# An antibody Fv against RuvC, replacement by replacement

The starting design is an antibody Fv that rests on a largely helical surface of its target, the crossover junction endodeoxyribonuclease RuvC from Caldisericota. The structures here are computed, so every effect on binding is a prediction, not a measurement.

Target: MDRKIDKFTVLGVDPGVATTGFAIVEKEKDQINLIKYGVIKTNKNAELGERLGVLYKNLSEIFSNYNIDFVAVEKIFFNTNLKTVVSVSEARGVVLLSSFIHNKKVFEYTPLEAKKTVVGFGRASKSEIQDTLKAILNLNEPPKPDDAADAIALALCHIYSYNFYLKAQDD

Starting design: VH: QVQLQESGPGLVKPSETLSLTCTVSGGSLSDSVLSWIRQPPGKGLEWIGYIIVDVTALYNPSLRSRVTISVDTSKNQFSLKLSSVTAADTAVYYCARGPLERLGFKLNLDIWGQGTMVTVSS VL: DIQMTQSPSSLSASVGDRVTITCQASQDYSSYLNWYQQKPGKAPKLLIYDASSLQTGVPSRFSGSGSGTDFTFTISSLQPEDIATYYCQQLAGYLITFGLGTKVDIK

H: and L: mark the binder's heavy and light chains, and unprefixed residue numbers belong to RuvC. Numbering is sequential along each chain.

CDR-H2 leans against Tyr160, Ala135 and Ile136, while CDR-H3 reaches Phe164, Tyr109, Glu113 and the stretch from Val118 to Gly120. H:Asp31 forms a salt bridge with Lys167, and H:Arg64 hydrogen-bonds to Asn138. The light chain meets Phe121, Arg123 and the helix carrying Glu128 and Thr132.

## Contacts across both chains

The first mutant is H:V55I/H:L103P/L:Y32S. Originally, H:Val55 touches Tyr160, H:Leu103 lies against Tyr109 and Glu113, and L:Tyr32 meets Arg123. The combination ranks far lower than the start and yields no reliable pose. Proline may distort CDR-H3, but its effect cannot be separated from the others.

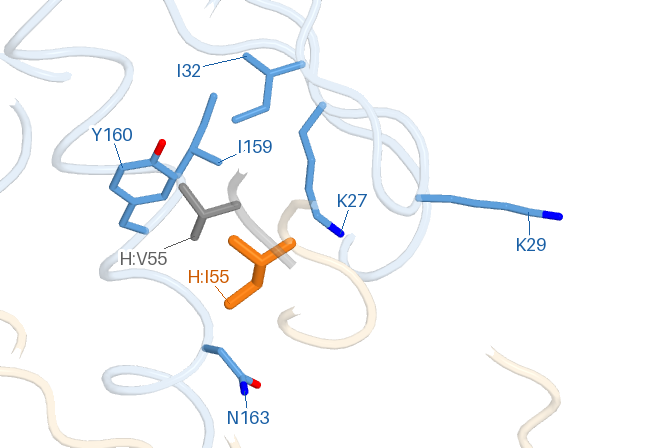
H:V55I near Ile32 and Tyr160, with the old side chain gray, the new one orange and target residues blue. These views use one predicted model apiece and draw its polar contacts as dashes; the text goes by what most predictions agree on, which may be fewer bonds.

L:Y94W enlarges a CDR-L3 ring that rests on Thr132 and Ala135. Predicted affinity is lower. The new contacts are uncertain, though the bulkier indole may fit poorly against this helix.

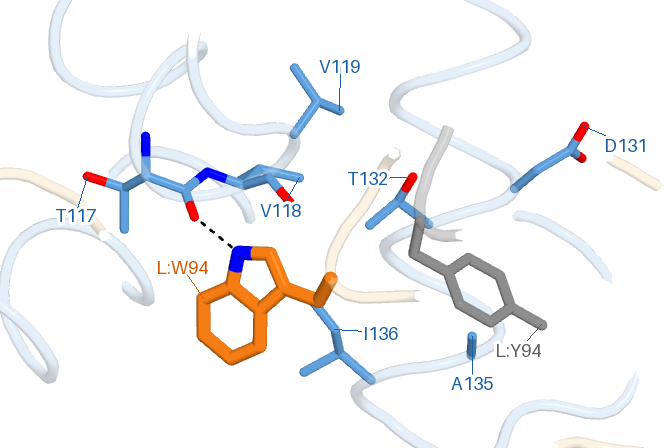
L:Y94W with Val118, Thr132 and Ala135.

L:Y29F/L:A92I/L:G93Y surrounds Glu128, which L:Tyr29 and L:Ala92 graze and the L:Gly93 backbone hydrogen-bonds to. This mutant is predicted to diminish binding sharply. No dependable placement emerges, and crowding a carboxylate with extra bulk is only one possible cause.

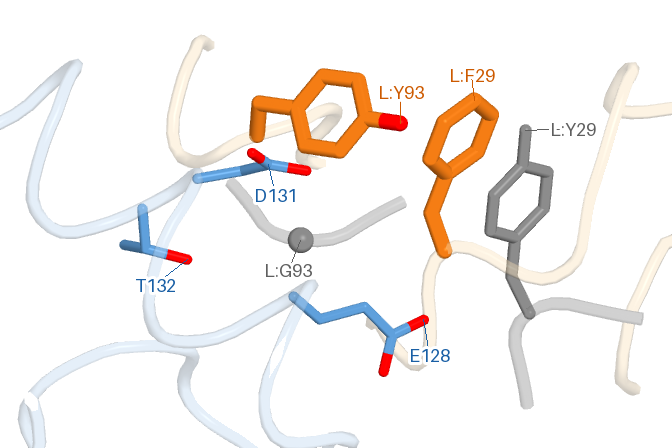
L:G93Y and L:Y29F beside Glu128, Asp131 and Thr132.

In H:D54Q/H:E101T/H:G104A, the outgoing H:Asp54 sits close to the similarly charged Asp30, while H:Glu101 and H:Gly104 brush Phe164 and Lys116, respectively. The mutant underperforms badly in silico, with its pose unresolved. Any relief of charge repulsion is apparently outweighed, perhaps by a change in CDR-H3 shape.

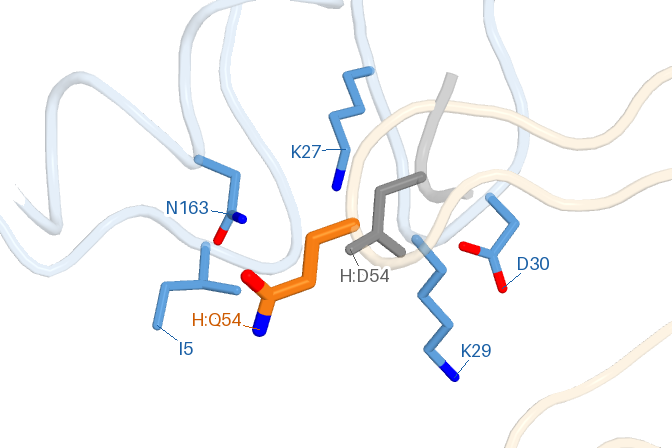
H:D54Q among Lys27, Lys29 and Asp30.

H:L100I swaps the leucine against Phe164 for its isomer. It ranks lower, and the model cannot place it with confidence. Isoleucine branches closer to the backbone, which may suit this loop less well.

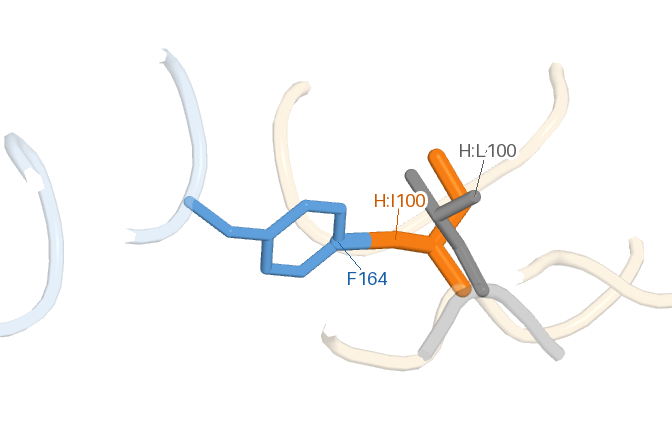
H:L100I next to Phe164.

H:I52M/H:L103G/L:G93V alters the isoleucine on Tyr160, the leucine on Tyr109 and Glu113, and the glycine bonded to Glu128. Predicted affinity is much lower, and there is no trustworthy structure to inspect. Removing a packing side chain and restricting a flexible glycine site could both contribute.

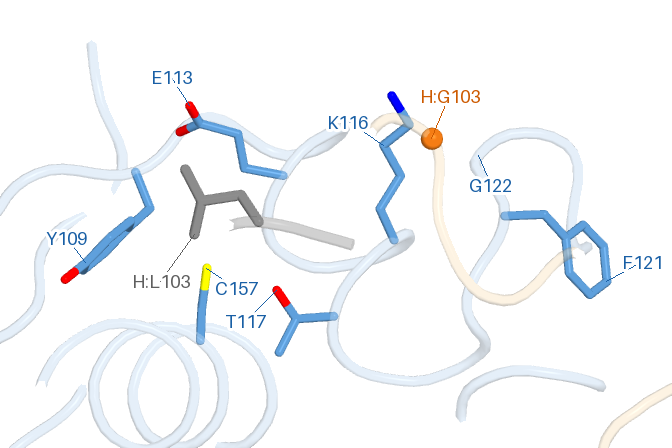
H:L103G overlaid on the earlier pose, near Tyr109, Glu113 and Cys157.

H:S28D/H:S30I/H:L58F replaces two serines that skim Lys167 (H:Ser30 also skims Phe164) and the leucine covering Ala135 and Ile136. The set is predicted to diminish binding. An aspartate could in principle pair with Lys167, but the pose is too uncertain to show that or explain the loss.

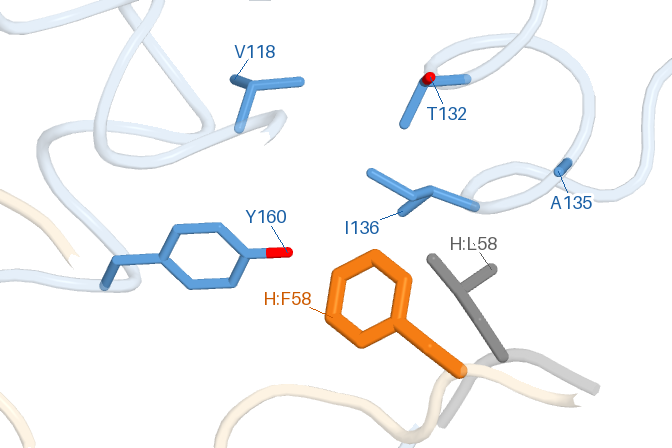
H:L58F facing Ala135 and Ile136.

H:I52E puts a carboxylate where isoleucine contacts the Tyr160 ring. It ranks far lower, without a credible binding mode. The likely cost is stripping water from a charge at a hydrophobic contact.

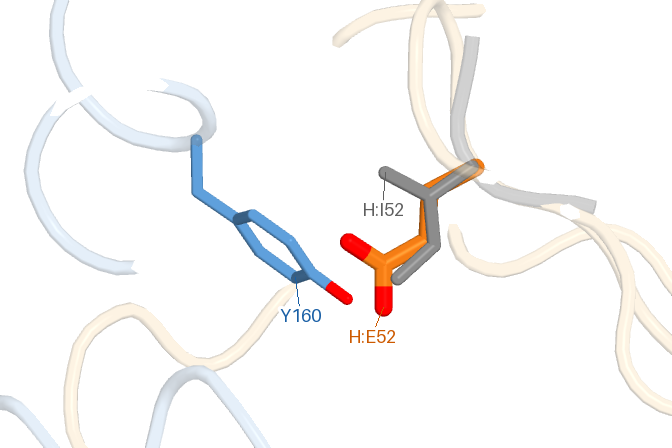
H:I52E beside Tyr160, superimposed on the earlier pose.

H:R102V shortens the arginine lying along Phe164. Predicted affinity is far lower, and the geometry is unsettled. Arginine offers a long aliphatic stem and a flat guanidinium group to an aromatic ring, and valine probably lacks that reach.

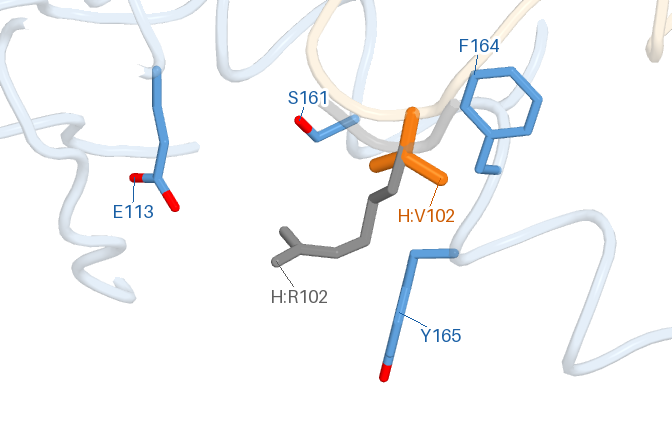
H:R102V with Ser161, Phe164 and Tyr165.

L:S30L enlarges a serine in glancing contact with Phe121. It strongly underperforms in silico, so the start remains the best design so far. With no reliable pose, the contacts do not explain why.

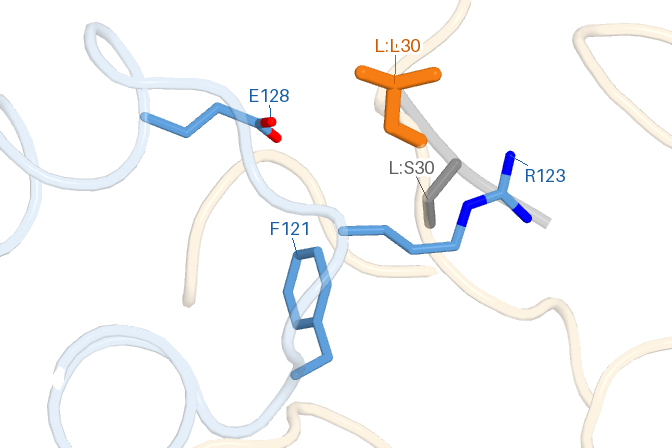
L:S30L laid onto the earlier pose, near Phe121, Arg123 and Glu128.

## CDR-H3 and the target's aromatic rings

H:L103F puts a ring in place of the leucine against Tyr109 and Glu113. It is predicted to boost binding and becomes the best design so far. H:Phe103 keeps both contacts and reaches Cys157 and Ser161, while H:Arg102 also gains Ser161. The larger side chain seems to fill space that leucine leaves open.

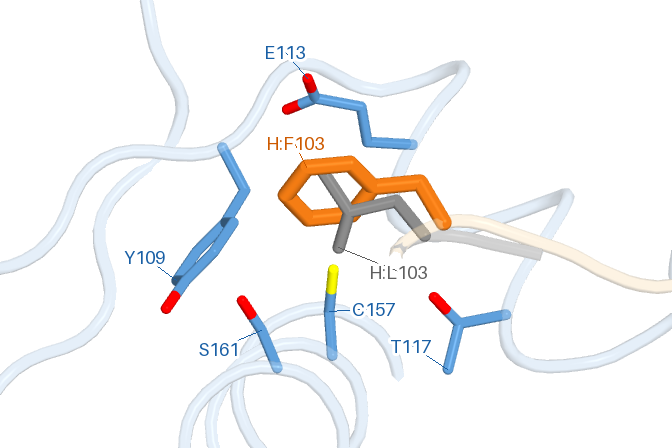
H:L103F among Tyr109, Glu113, Cys157 and Ser161.

On that background, H:L100F replaces the leucine touching Phe164. Predicted affinity is about the same, and the replacement is not kept. The ring spans Tyr160 and Phe164, H:Ile51 meets Asp30, and H:Arg102 touches and hydrogen-bonds to Tyr165. However, H:Leu58 loses Ala135, and both H:Arg102 and H:Phe103 leave Ser161, so gains and losses may cancel.

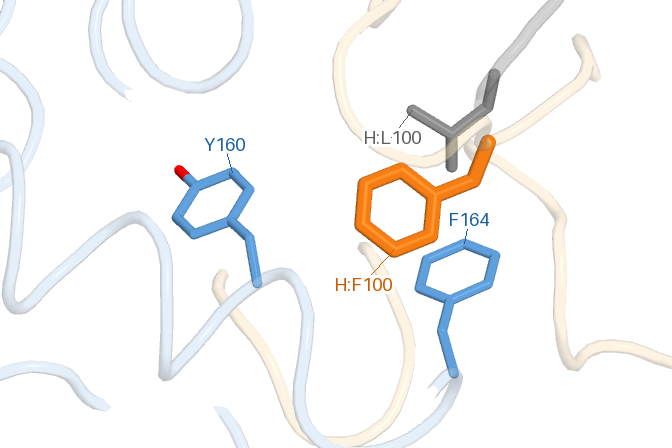
H:L100F with Tyr160 and Phe164.

## The light chain around Phe121 and Glu128

L:A92P changes an alanine that only grazes Glu128. The mutant ranks far below the best design so far and has no convincing pose. Proline restricts the backbone and removes its amide hydrogen, which may disturb CDR-L3 in this background.

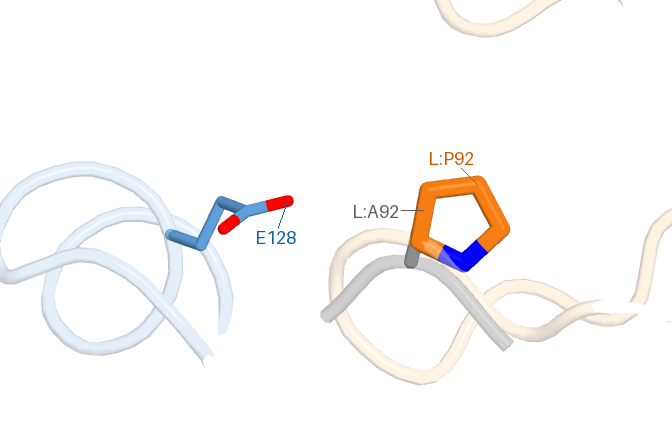
L:A92P near Glu128, overlaid on the earlier pose.

H:L100F/L:Y32N/L:A92P combines the previous two replacements, at the Phe164 and Glu128 contacts, with one at L:Tyr32, which now rests on Phe121. It ranks higher, and all three are carried forward.

H:Phe100 again spans Tyr160 and Phe164, while L:Asn32 and L:Pro92 make no lasting target contact. H:Ile51 meets Asp30, H:Ala57 forms a backbone-to-backbone hydrogen bond with it, and H:Phe105 gains Tyr160 but loses Val119. H:Arg102 and H:Phe103 again leave Ser161. Removing the tyrosine might let the Fv settle in a way that accommodates proline, but L:Y32N is never tested alone, so the credit belongs to the combination.

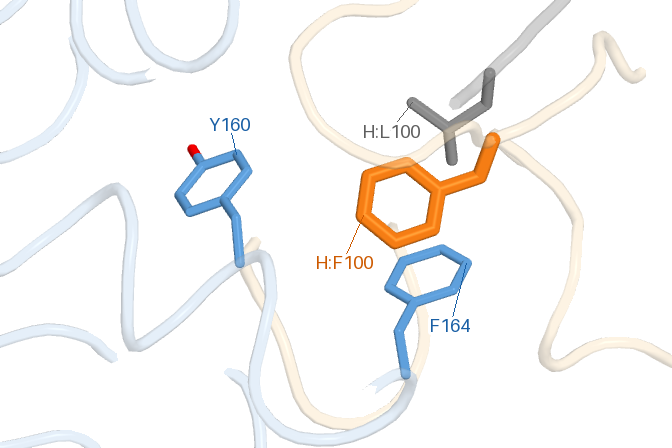
H:L100F in the triple mutant, beside Tyr160 and Phe164.

L:Y29I removes a ring that by now lies against Phe121 and Glu128. Predicted affinity is higher, making this the best design so far. L:Ile29 has no persistent target contact, but L:Gly93 gains a backbone-to-backbone hydrogen bond with Val119. The benefit may be indirect, with a smaller side chain letting CDR-L3 approach the target.

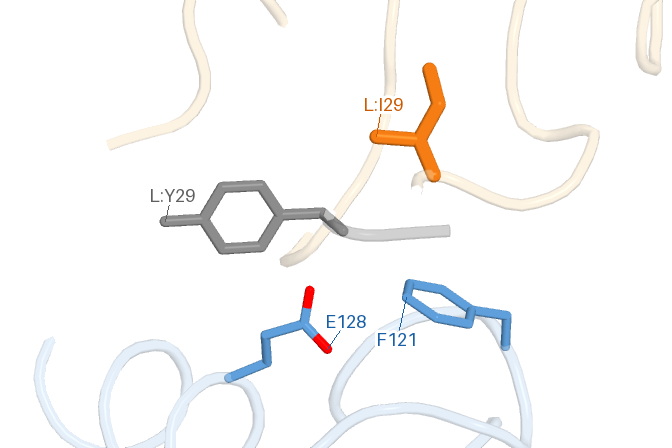
L:Y29I with Phe121 and Glu128.

## Heavy-chain contacts at Tyr165 and Ile136

H:R102P/H:L107I/L:I96V replaces the arginine that lies against Phe164 and Tyr165 and hydrogen-bonds to the latter, plus two residues without stable target contacts. It is predicted to diminish binding greatly and is dropped.

H:Pro102 touches Tyr160, Ser161 and Phe164, and its backbone hydrogen-bonds to Thr117. H:Phe103 regains Ser161, and H:Gly104 bonds to Lys116, backbone to backbone. Losing Tyr165 or straining the loop may outweigh these gains, although the other replacements could also matter.

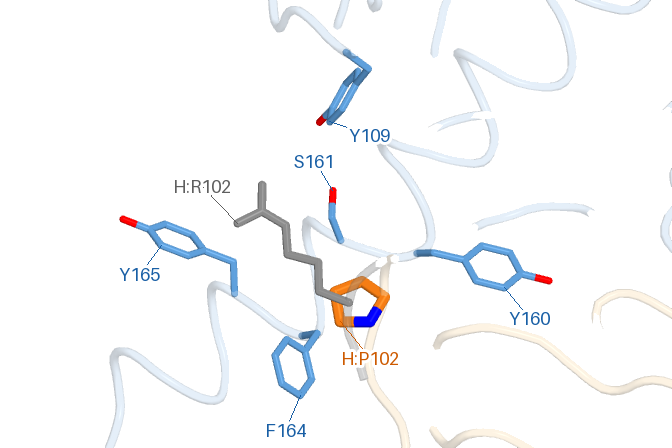
H:R102P among Tyr160, Ser161, Phe164 and Tyr165.

H:L58Y places a phenol where leucine contacts Ile136. The mutant underperforms by a wide margin in silico and is not kept. H:Tyr58 still touches Ile136, and L:Tyr94 now does too, so the contacts leave the drop unexplained. An aromatic ring may be too bulky here, consistent with the earlier mutant containing H:L58F.

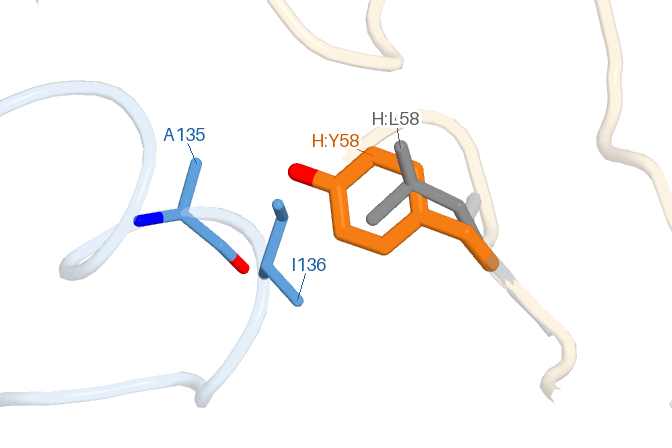
H:L58Y beside Ala135 and Ile136.

## The whole interface

The best design overall carries H:L100F/H:L103F/L:Y29I/L:Y32N/L:A92P. It ranks far higher than the start, and its interface is predicted with moderate confidence.

Final design: VH: QVQLQESGPGLVKPSETLSLTCTVSGGSLSDSVLSWIRQPPGKGLEWIGYIIVDVTALYNPSLRSRVTISVDTSKNQFSLKLSSVTAADTAVYYCARGPFERFGFKLNLDIWGQGTMVTVSS VL: DIQMTQSPSSLSASVGDRVTITCQASQDISSNLNWYQQKPGKAPKLLIYDASSLQTGVPSRFSGSGSGTDFTFTISSLQPEDIATYYCQQLPGYLITFGLGTKVDIK

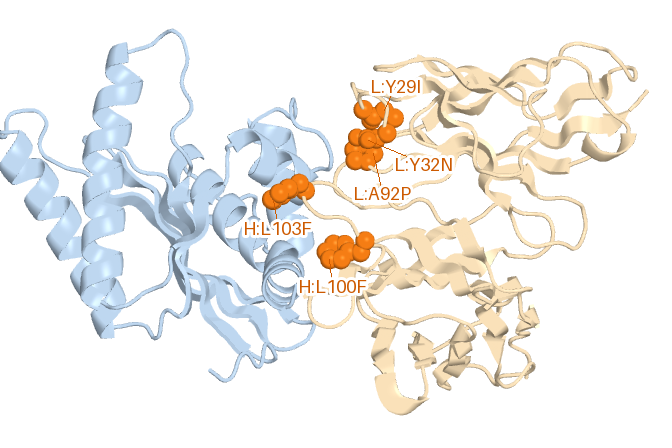
The final complex, with RuvC pale blue, the binder pale orange and side chains that differ from the start as orange spheres.

The predictions favor a binder that covers RuvC's aromatic rings with large side chains. That means phenylalanine at H:103 against Tyr109, Glu113 and Cys157, leucine or phenylalanine at H:100 against Phe164, and arginine at H:102 along Phe164 and Tyr165. H:Val55, H:Thr56, H:Phe100 and H:Phe105 surround Tyr160, and leucine at H:58 suits Ile136. Polar anchors link H:Asp31 to Lys167, H:Arg64 to Asn138 and the CDR-H2 backbone to Asp30.

On the light chain, they favor L:Gly93 and L:Tyr94 close to the stretch from Lys116 to Gly120, a small serine at L:30, and isoleucine over tyrosine at L:29. L:Asn32 and L:Pro92 are supported only together with H:Phe100.

They argue against a negative charge at H:52, beta-branched residues at H:100 or H:102, and added bulk at H:58, L:30 or L:94. Proline or glycine at H:103, proline at H:102 and larger residues at L:93 also look risky, though that evidence comes only from combined replacements.